Student: Which surface of universal stress protein E, from Enterobacterales, does this minibinder cover?

The target, possibly one domain of the protein: MAMYQNMLVVIDPNQDDQPALRRAVYLHQRIGGKIKAFLPIYDFSYEMTTLLSPDERTAMRQGVISQRTAWIHEQAKYYLNAGVPIEIKVVWHNRPFEAIIQEVISGGHDLVLKMAHQHDRLEAGDFYANGLASVTQMPKPGVDGERPVVAGRRQGAGGGESRQ

The starting binder: MYEFYFFSLRDFTVILIKDENGEKRVALIPHLDEDDEDDEEILELLEKVREESEKIAEEVFSN

Here is the predicted structure of the unmutated complex.
Amino acid sequence: MAMYQNMLVVIDPNQDDQPALRRAVYLHQRIGGKIKAFLPIYDFSYEMTTLLSPDERTAMRQGVISQRTAWIHEQAKYYLNAGVPIEIKVVWHNRPFEAIIQEVISGGHDLVLKMAHQHDRLEAGDFYANGLASVTQMPKPGVDGERPVVAGRRQGAGGGESRQ
Amino acid sequence: MYEFYFFSLRDFTVILIKDENGEKRVALIPHLDEDDEDDEEILELLEKVREESEKIAEEVFSN
Repeated sequence: MAMYQNMLVVIDPNQDDQPALRRAVYLHQRIGGKIKAFLPIYDFSYEMTTLLSPDERTAMRQGVISQRTAWIHEQAKYYLNAGVPIEIKVVWHNRPFEAIIQEVISGGHDLVLKMAHQHDRLEAGDFYANGLASVTQMPKPGVDGERPVVAGRRQGAGGGESRQ
Repeated sequence: MYEFYFFSLRDFTVILIKDENGEKRVALIPHLDEDDEDDEEILELLEKVREESEKIAEEVFSN
């Protein structure tokens, strides 16, 4: 019956300070629950090089994932030492907004904390560009802003998803 | 085989989800600007938005 017990925190890869994580810890102190510190990353240099075999490329991806995981652990170390239940997850994904939606669905998260500078990691325009909601128009905010935008299914109809 | 919809309110982005078993749930993304906002204010808004979002999820997934 308790809500918001499974928080997803989107880590900002461009700075050490993580205000969204700090907010999730504050909420944890008030209402309990666990936190997943989540970072989707992608590096075209590693994917486009012809100098590495497929096995070497996979090993390089895992090394980058491990380095970023350790970096997030360093940002969260005082919370972890204080017993805050934080799981760290770094994934290789070329579309951060799709990665967030997939993680919310697969991880059963009901609250997502992400800093809004600005805006809109899940704005309808991003989904239209990725083909998930290409046929649905979102009303202007403040008029019918509560009407859903149809995002369809897991299959990437507009070519927005490269995997199937 | 999950379905989802999303939309933005002034202070929240709402994700409506119907999983492969047909179970419906809501995920909320508050629009955070600063880390010094009152935690009590956020909790009050989360509760209100959750209730409205659950009603919308029933409407959307029943059509």

Tutor: It covers an exposed strand around the target's L111 to M115 and the helices on either side. The binder's third strand pairs with that strand, its helix lies against the target's L27, and its first strand reaches I101, I105 and F127. All structures and outcomes here are computer predictions, not measurements.

Student: What does the first trial, L9F+P30A+D33N, do?

Tutor: It is expected to help greatly, and becomes the baseline. Binder P30 rests against the target's L111 and L113, whereas A30 forms backbone hydrogen bonds with V112 and K114. Proline lacks an amide hydrogen, so removing it plausibly completes the strand pairing. The other two positions hardly reach the target, though no replacement is tested alone.

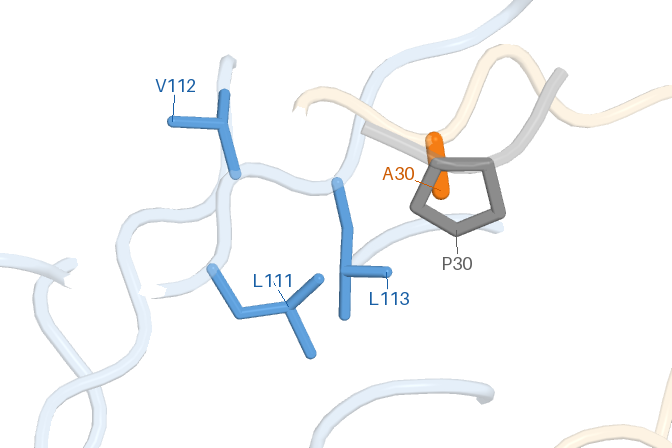
P30A beside target L111, V112 and L113, with the old side chain gray, the new one orange and target residues blue. The close-ups each come from a single predicted structure, whose polar contacts are dashed; some don't hold up in repeat predictions, and the text doesn't count them.

Student: What about F4L+D35G?

Tutor: This pair is expected to help, and is carried into the baseline. In the binder's first strand, position 4 trades the target's A133 for I105, a good hydrophobic partner for leucine, while binder F6 gains a backbone hydrogen bond to T136. Loop position 35 has no lasting contact either way, but its contribution cannot be separated.

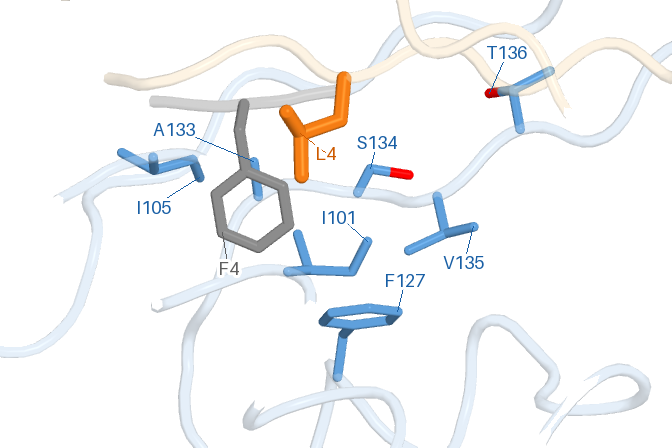
F4L with target I101, I105, F127 and A133 to T136.

Student: And L46F+V60Q, in the binder's helix?

Tutor: That is expected to hurt. Phenylalanine keeps leucine's contacts with target Y4, L27 and L111 and adds L113, but the binder shifts, perhaps to fit the ring. Polar Q60 also loses valine's contact with target V143.

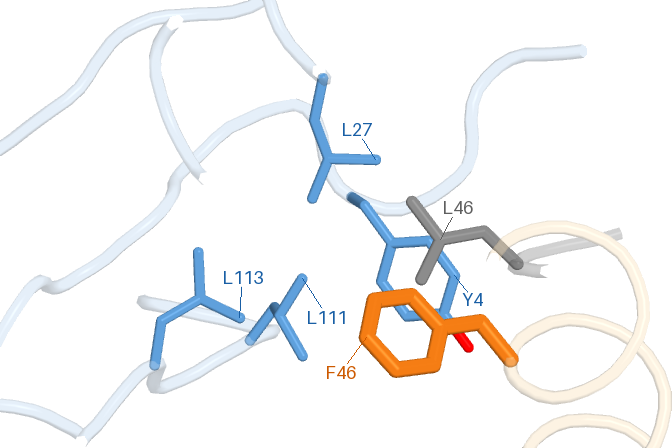
L46F among target Y4, L27, L111 and L113.

Student: How does I42T+E54K fare?

Tutor: No real change is expected, so the baseline stays. Threonine lies against the target's R23 as isoleucine does, and binder position 54 has no steady partner with either charge. Both helix positions seem tolerant.

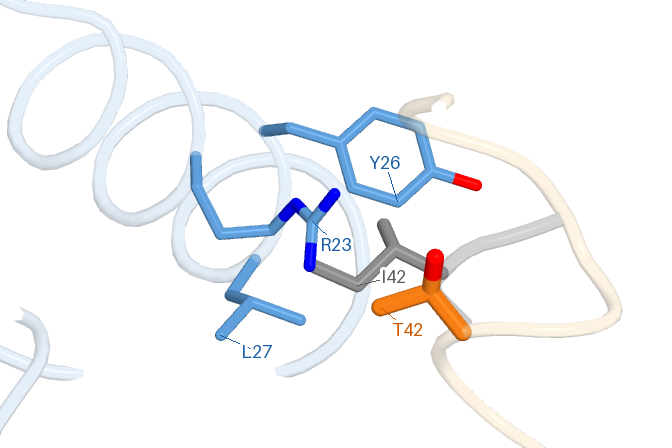
I42T near target R23, Y26 and L27.

Student: What happens with Y5T+I15F+L32M?

Tutor: Expect it to hurt badly. Binder T5 gains the target's T136 and M138, and F15 gains I101, L122 and F127. However, M32 loses leucine's packing on target L113 and K114, and binder F6 leaves I101. The new contacts may come at the expense of better ones, though any of the replacements could be responsible.

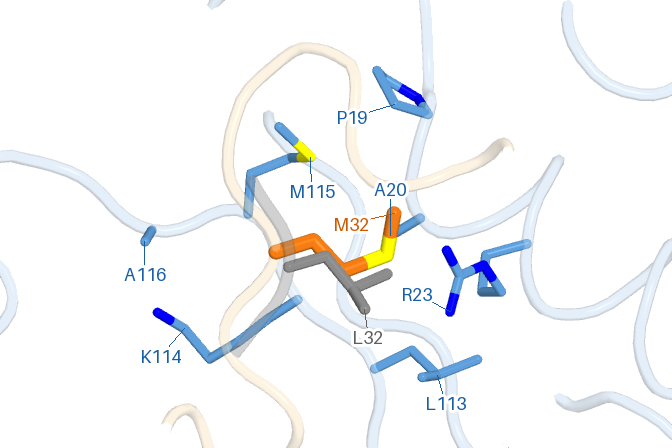
L32M with target P19, A20, R23 and L113 to A116.

Student: What about E3R+R50G?

Tutor: Predicted binding is about the same. Binder R3 reaches the target's V135, which glutamate does not, while F6 loses its backbone bond to T136 as the binder moves. Position 50 only grazes target Y4 with or without a side chain, suggesting that the arginine contributes little.

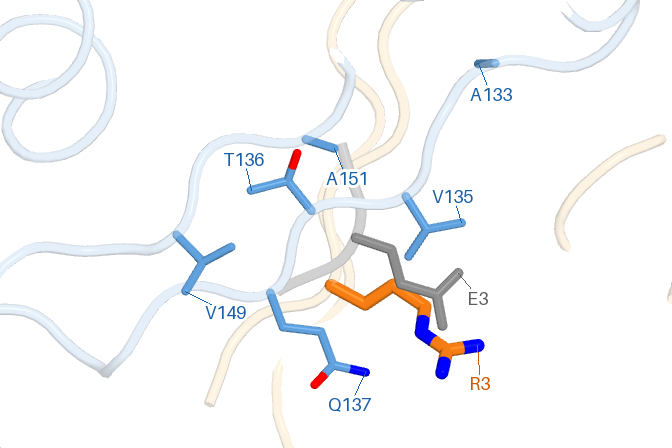
E3R near target A133, V135, T136, Q137, V149 and A151.

Student: And E3K+F6M+F9I?

Tutor: This is expected to be neutral. Binder positions 3 and 9 have little contact before or after. F6 lies against the target's F97, I101, F127, V135 and T136, while M6 keeps only F127 and loses the backbone bonds. Binder I15 picks up I101, which might compensate, but the contacts do not really explain the tolerance.

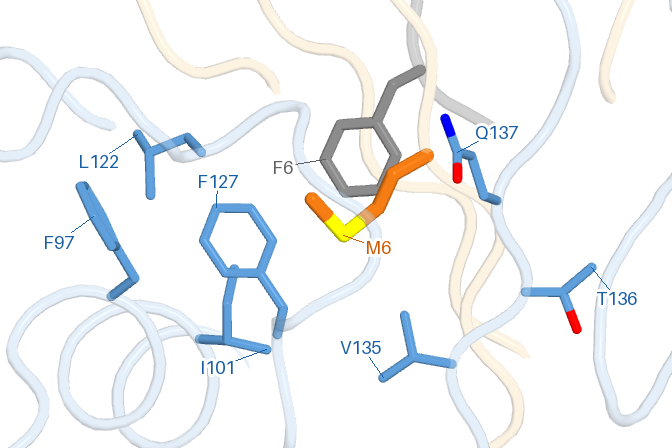
F6M with target F97, I101, L122, F127 and V135 to Q137.

Student: What does R25Y+E59W do?

Tutor: The pair is expected to hurt. Binder R25 donates hydrogen bonds to the backbone of target V104 and H109, where a helix ends and carbonyls suit a positive side chain. Tyrosine holds no steady contact there. That loss probably outweighs the new contact between binder W59 and target M138.

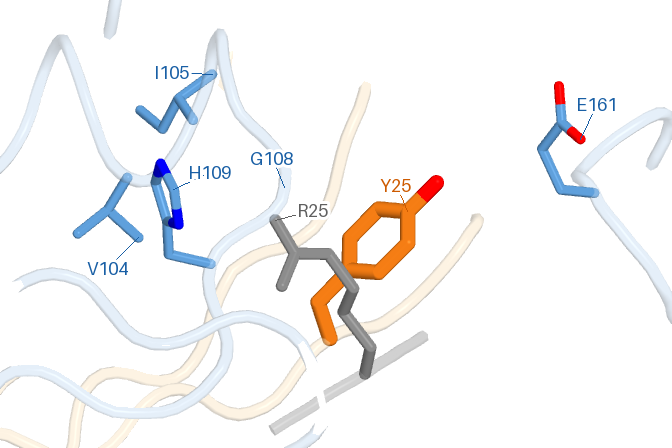
R25Y near target V104, I105, G108, H109 and E161.

Student: And L43M+L46V?

Tutor: These too are expected to hurt. Binder M43 keeps the target's L27 but loses R30. The shorter V46 still touches Y4, but gives up L27, L111 and the hydrogen bond to Y4. The binder shifts, and the leucines seem to fill this hydrophobic patch better.

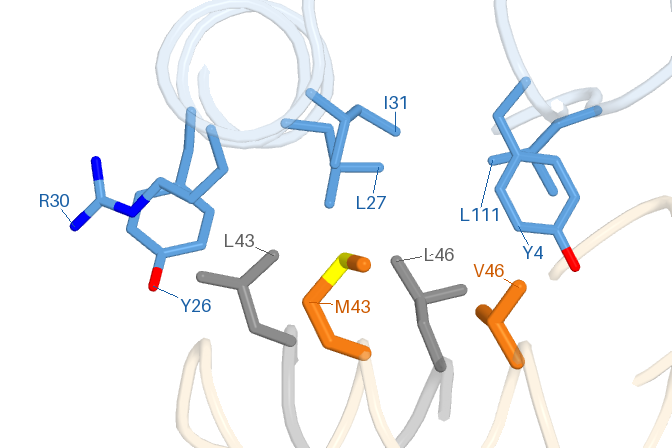
L43M and L46V with target Y4, Y26, L27, R30, I31 and L111.

Student: What comes of L4T+V26D+L32Y?

Tutor: It is expected to hurt severely. Binder T4 exchanges packing on the target's I105 for hydrogen bonds to R154. Y32 keeps its backbone bonds but leaves A20, L113 and K114 for P19, perhaps because the ring is too large. Binder D26 also puts a negative charge near target D110, though it scarcely makes contact.

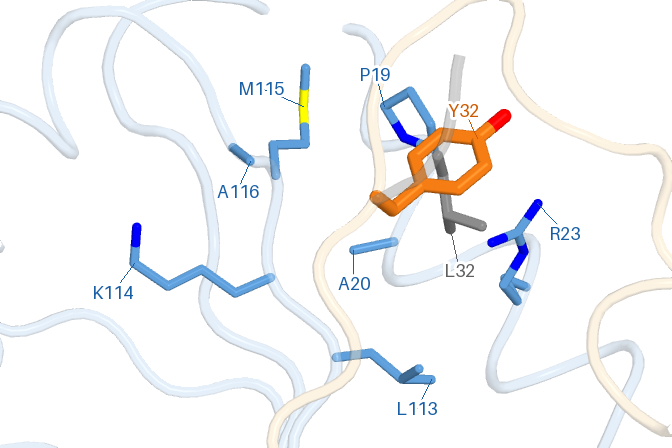
L32Y beside target P19, A20, R23 and L113 to A116.

Student: How about F6Y+F7I+L43D?

Tutor: A large loss is predicted. Binder Y6 retains only the target's F127, and I7 loses M138. D43 hydrogen-bonds to target Y26 but abandons L27 and R30. Placing a hydroxyl and a charge against hydrophobic surfaces could be costly on both flanks.

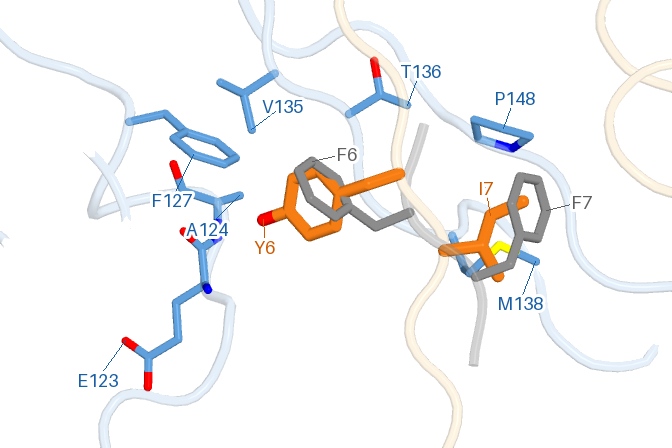
F6Y and F7I with target E123, A124, F127, V135, T136, M138 and P148.

Student: And L28I+L32I, in the binder's third strand?

Tutor: That is expected to make little difference. Both isoleucines preserve the backbone pairing and leucine's contacts. I28 adds the target's L111, and I32 adds P19 and M115, while binder H31 loses its hydrogen bond to K114. Similar size and hydrophobicity appear sufficient here.

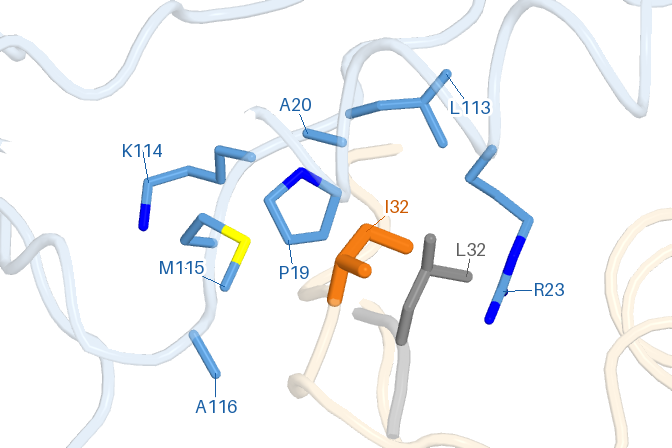
L32I among target P19, A20, R23 and L113 to A116.

Student: What about F6Y+L32V?

Tutor: Together they are expected to hurt a great deal. Binder Y6 touches target F127 and T136 but loses F97, I101, V135 and its backbone bonds. V32 keeps the strand pairing but no longer packs against K114. F6Y features in another large loss, which casts suspicion on the hydroxyl, although it never appears alone.

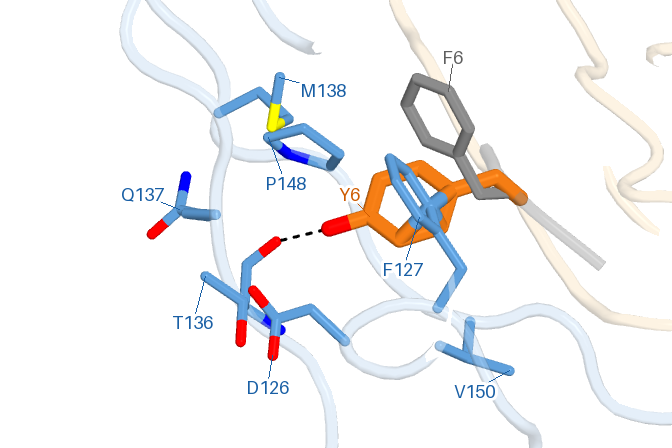
F6Y, with the old binder laid onto the new pose, near target D126, F127, T136 to M138, P148 and V150.

Student: How does Y5L+D39H+L43F turn out?

Tutor: It is expected to hurt. Binder L5 gains the target's T136 and M138, F43 adds Y26 and I31 to leucine's contacts, and position 39 remains marginal. The contacts leave the loss unexplained, though histidine does remove a negative charge near target R23.

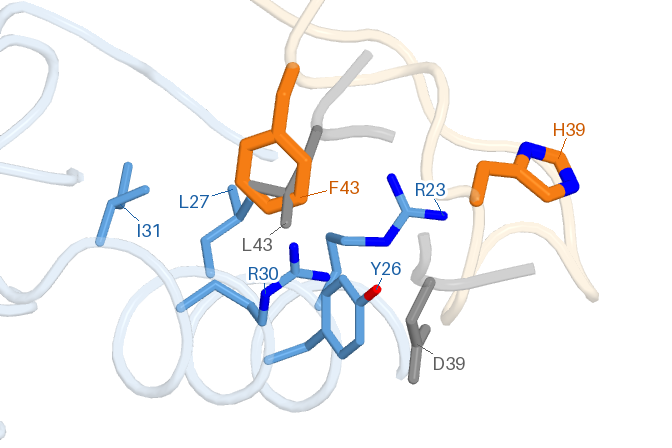
L43F and D39H with target R23, Y26, L27, R30 and I31.

Student: And A30N+R50Y?

Tutor: The prediction barely moves. Binder N30 keeps alanine's backbone bonds, touches target L113 and hydrogen-bonds to R23, while Y50 settles against M3 and Y4. Binder L32 loses some packing. This fits the idea that position 30 mainly needs a backbone free to pair.

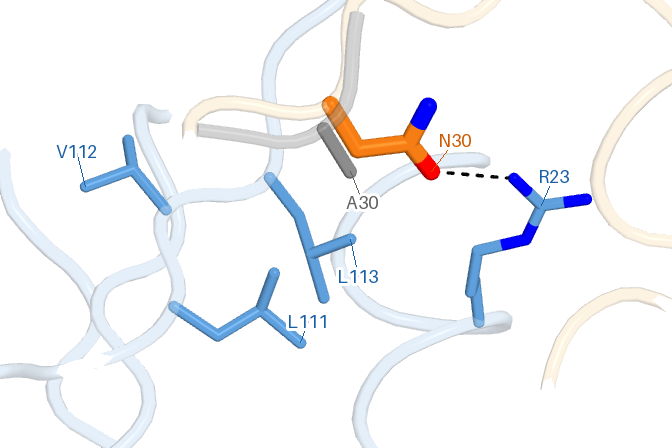
A30N near target R23 and L111 to L113.

Student: What does L4R+E34D do?

Tutor: It is expected to hurt. Binder R4 forms a salt bridge with target E98 and touches I101, but leaves I105, and F6 loses its backbone bond to T136. D34 no longer sits close to the like-charged target D17. Those apparently favorable changes in charge may not repay the disturbance to the first strand.

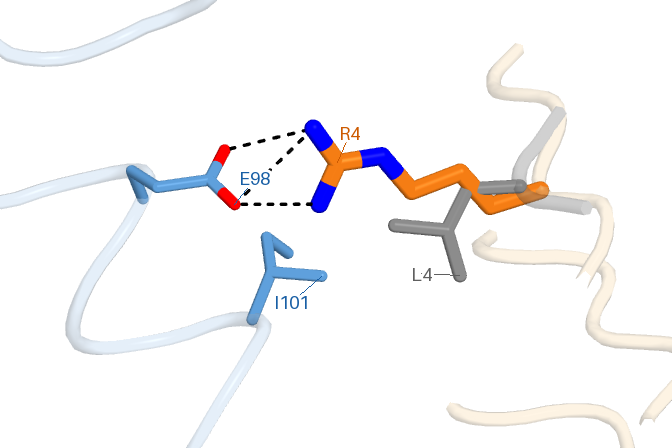
L4R, with the old binder laid onto the new pose, beside target E98 and I101.

Student: And F7Y+L32I?

Tutor: This combination is expected to hurt. Binder Y7 touches target M138 just as phenylalanine does. I32 again adds P19 and M115, and binder H31 again loses its bond to K114. Since L32I is tolerated alongside L28I, F7Y is the likelier cause, but its contacts do not show why.

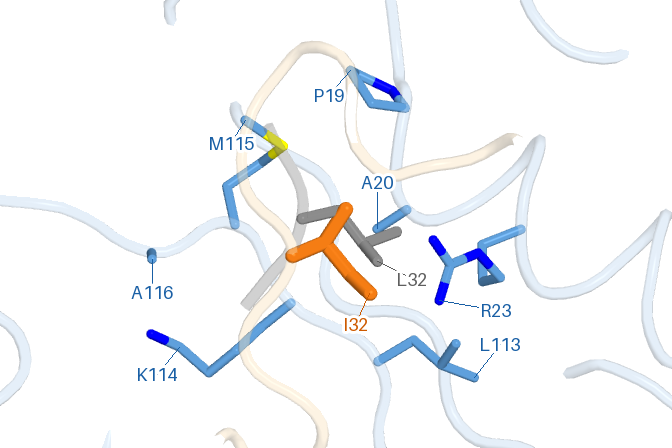
L32I with target P19, A20, R23 and L113 to A116.

Student: What about Y2L+R10W+I17L?

Tutor: It is expected neither to help nor to hurt. Binder L2 keeps target I105 and adds a backbone bond to S134, L17 reaches I105, and W10 finds R147 and P148. Meanwhile binder L4 leaves I105 and F6 leaves I101, so gains and losses may cancel.

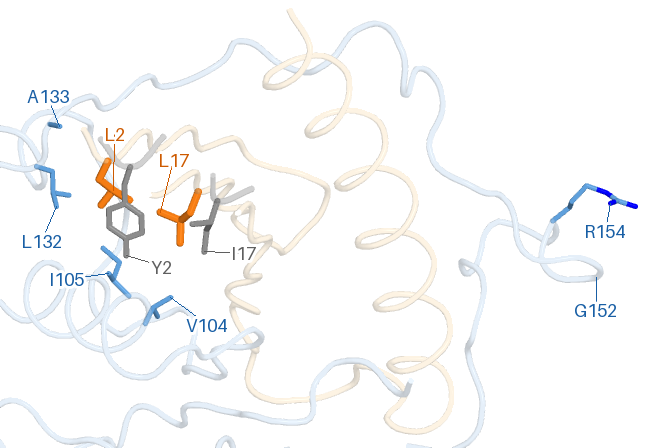
Y2L and I17L near target V104, I105, L132, A133, G152 and R154.

Student: And E37F+L43N?

Tutor: They are expected to hurt substantially. Binder F37 gains the target's P19 and a hydrogen bond to R23, but N43 only brushes L27 and R30, where leucine packs. As with aspartate, a small polar side chain seems poorly suited to this patch, though the loop replacement may contribute.

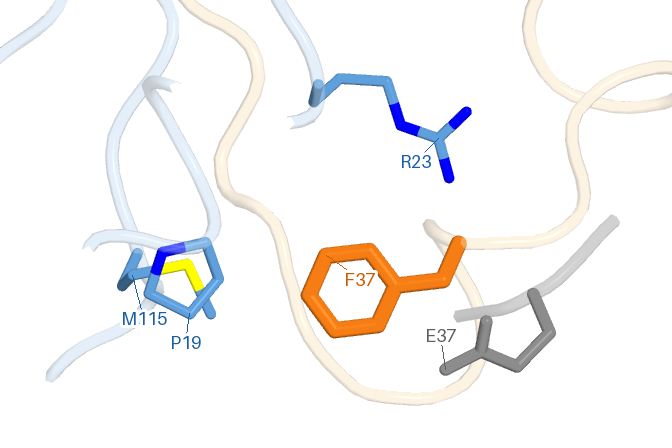
E37F, with the old binder laid onto the new pose, near target P19, R23 and M115.

Student: Which design is best overall?

Tutor: The one carrying F4L+L9F+P30A+D33N+D35G, which is predicted to bind far better than the start, with a confidently modelled interface.

Its sequence is: MYELYFFSFRDFTVILIKDENGEKRVALIAHLNEGDEDDEEILELLEKVREESEKIAEEVFSN

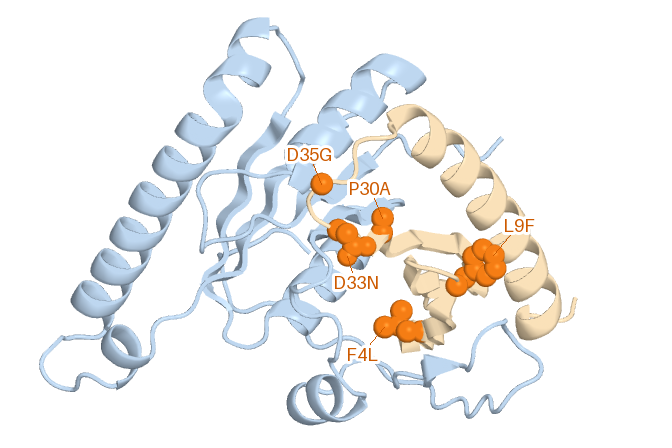
The final complex, with the target pale blue, the binder pale orange and side chains that differ from the start as orange spheres.

Student: So what does this target want from a binder?

Tutor: The predictions favor unbroken backbone pairing between binder positions 28, 30 and 32 and the target's D110 to A116. That suggests leucine or isoleucine at 28 and 32, and alanine or asparagine rather than proline at 30.

On one flank, they favor binder leucines at 43 and 46 against the target's L27 and its neighbors. On the other, they favor binder L4 against I105, F6 among F97, I101 and F127, and F7 against M138, with R25 bonding to the backbone at V104 and H109. Methionine at 6 is tolerated in one combination, and binder positions 3, 50 and 54 look permissive.

Since the replacements come in groups, the cautions are inferences: avoid polar residues at binder positions 4 and 43, tyrosine at 6, 7, 25 or 32, and a larger or smaller side chain at 46. Extra contacts alone do not reliably improve predicted binding.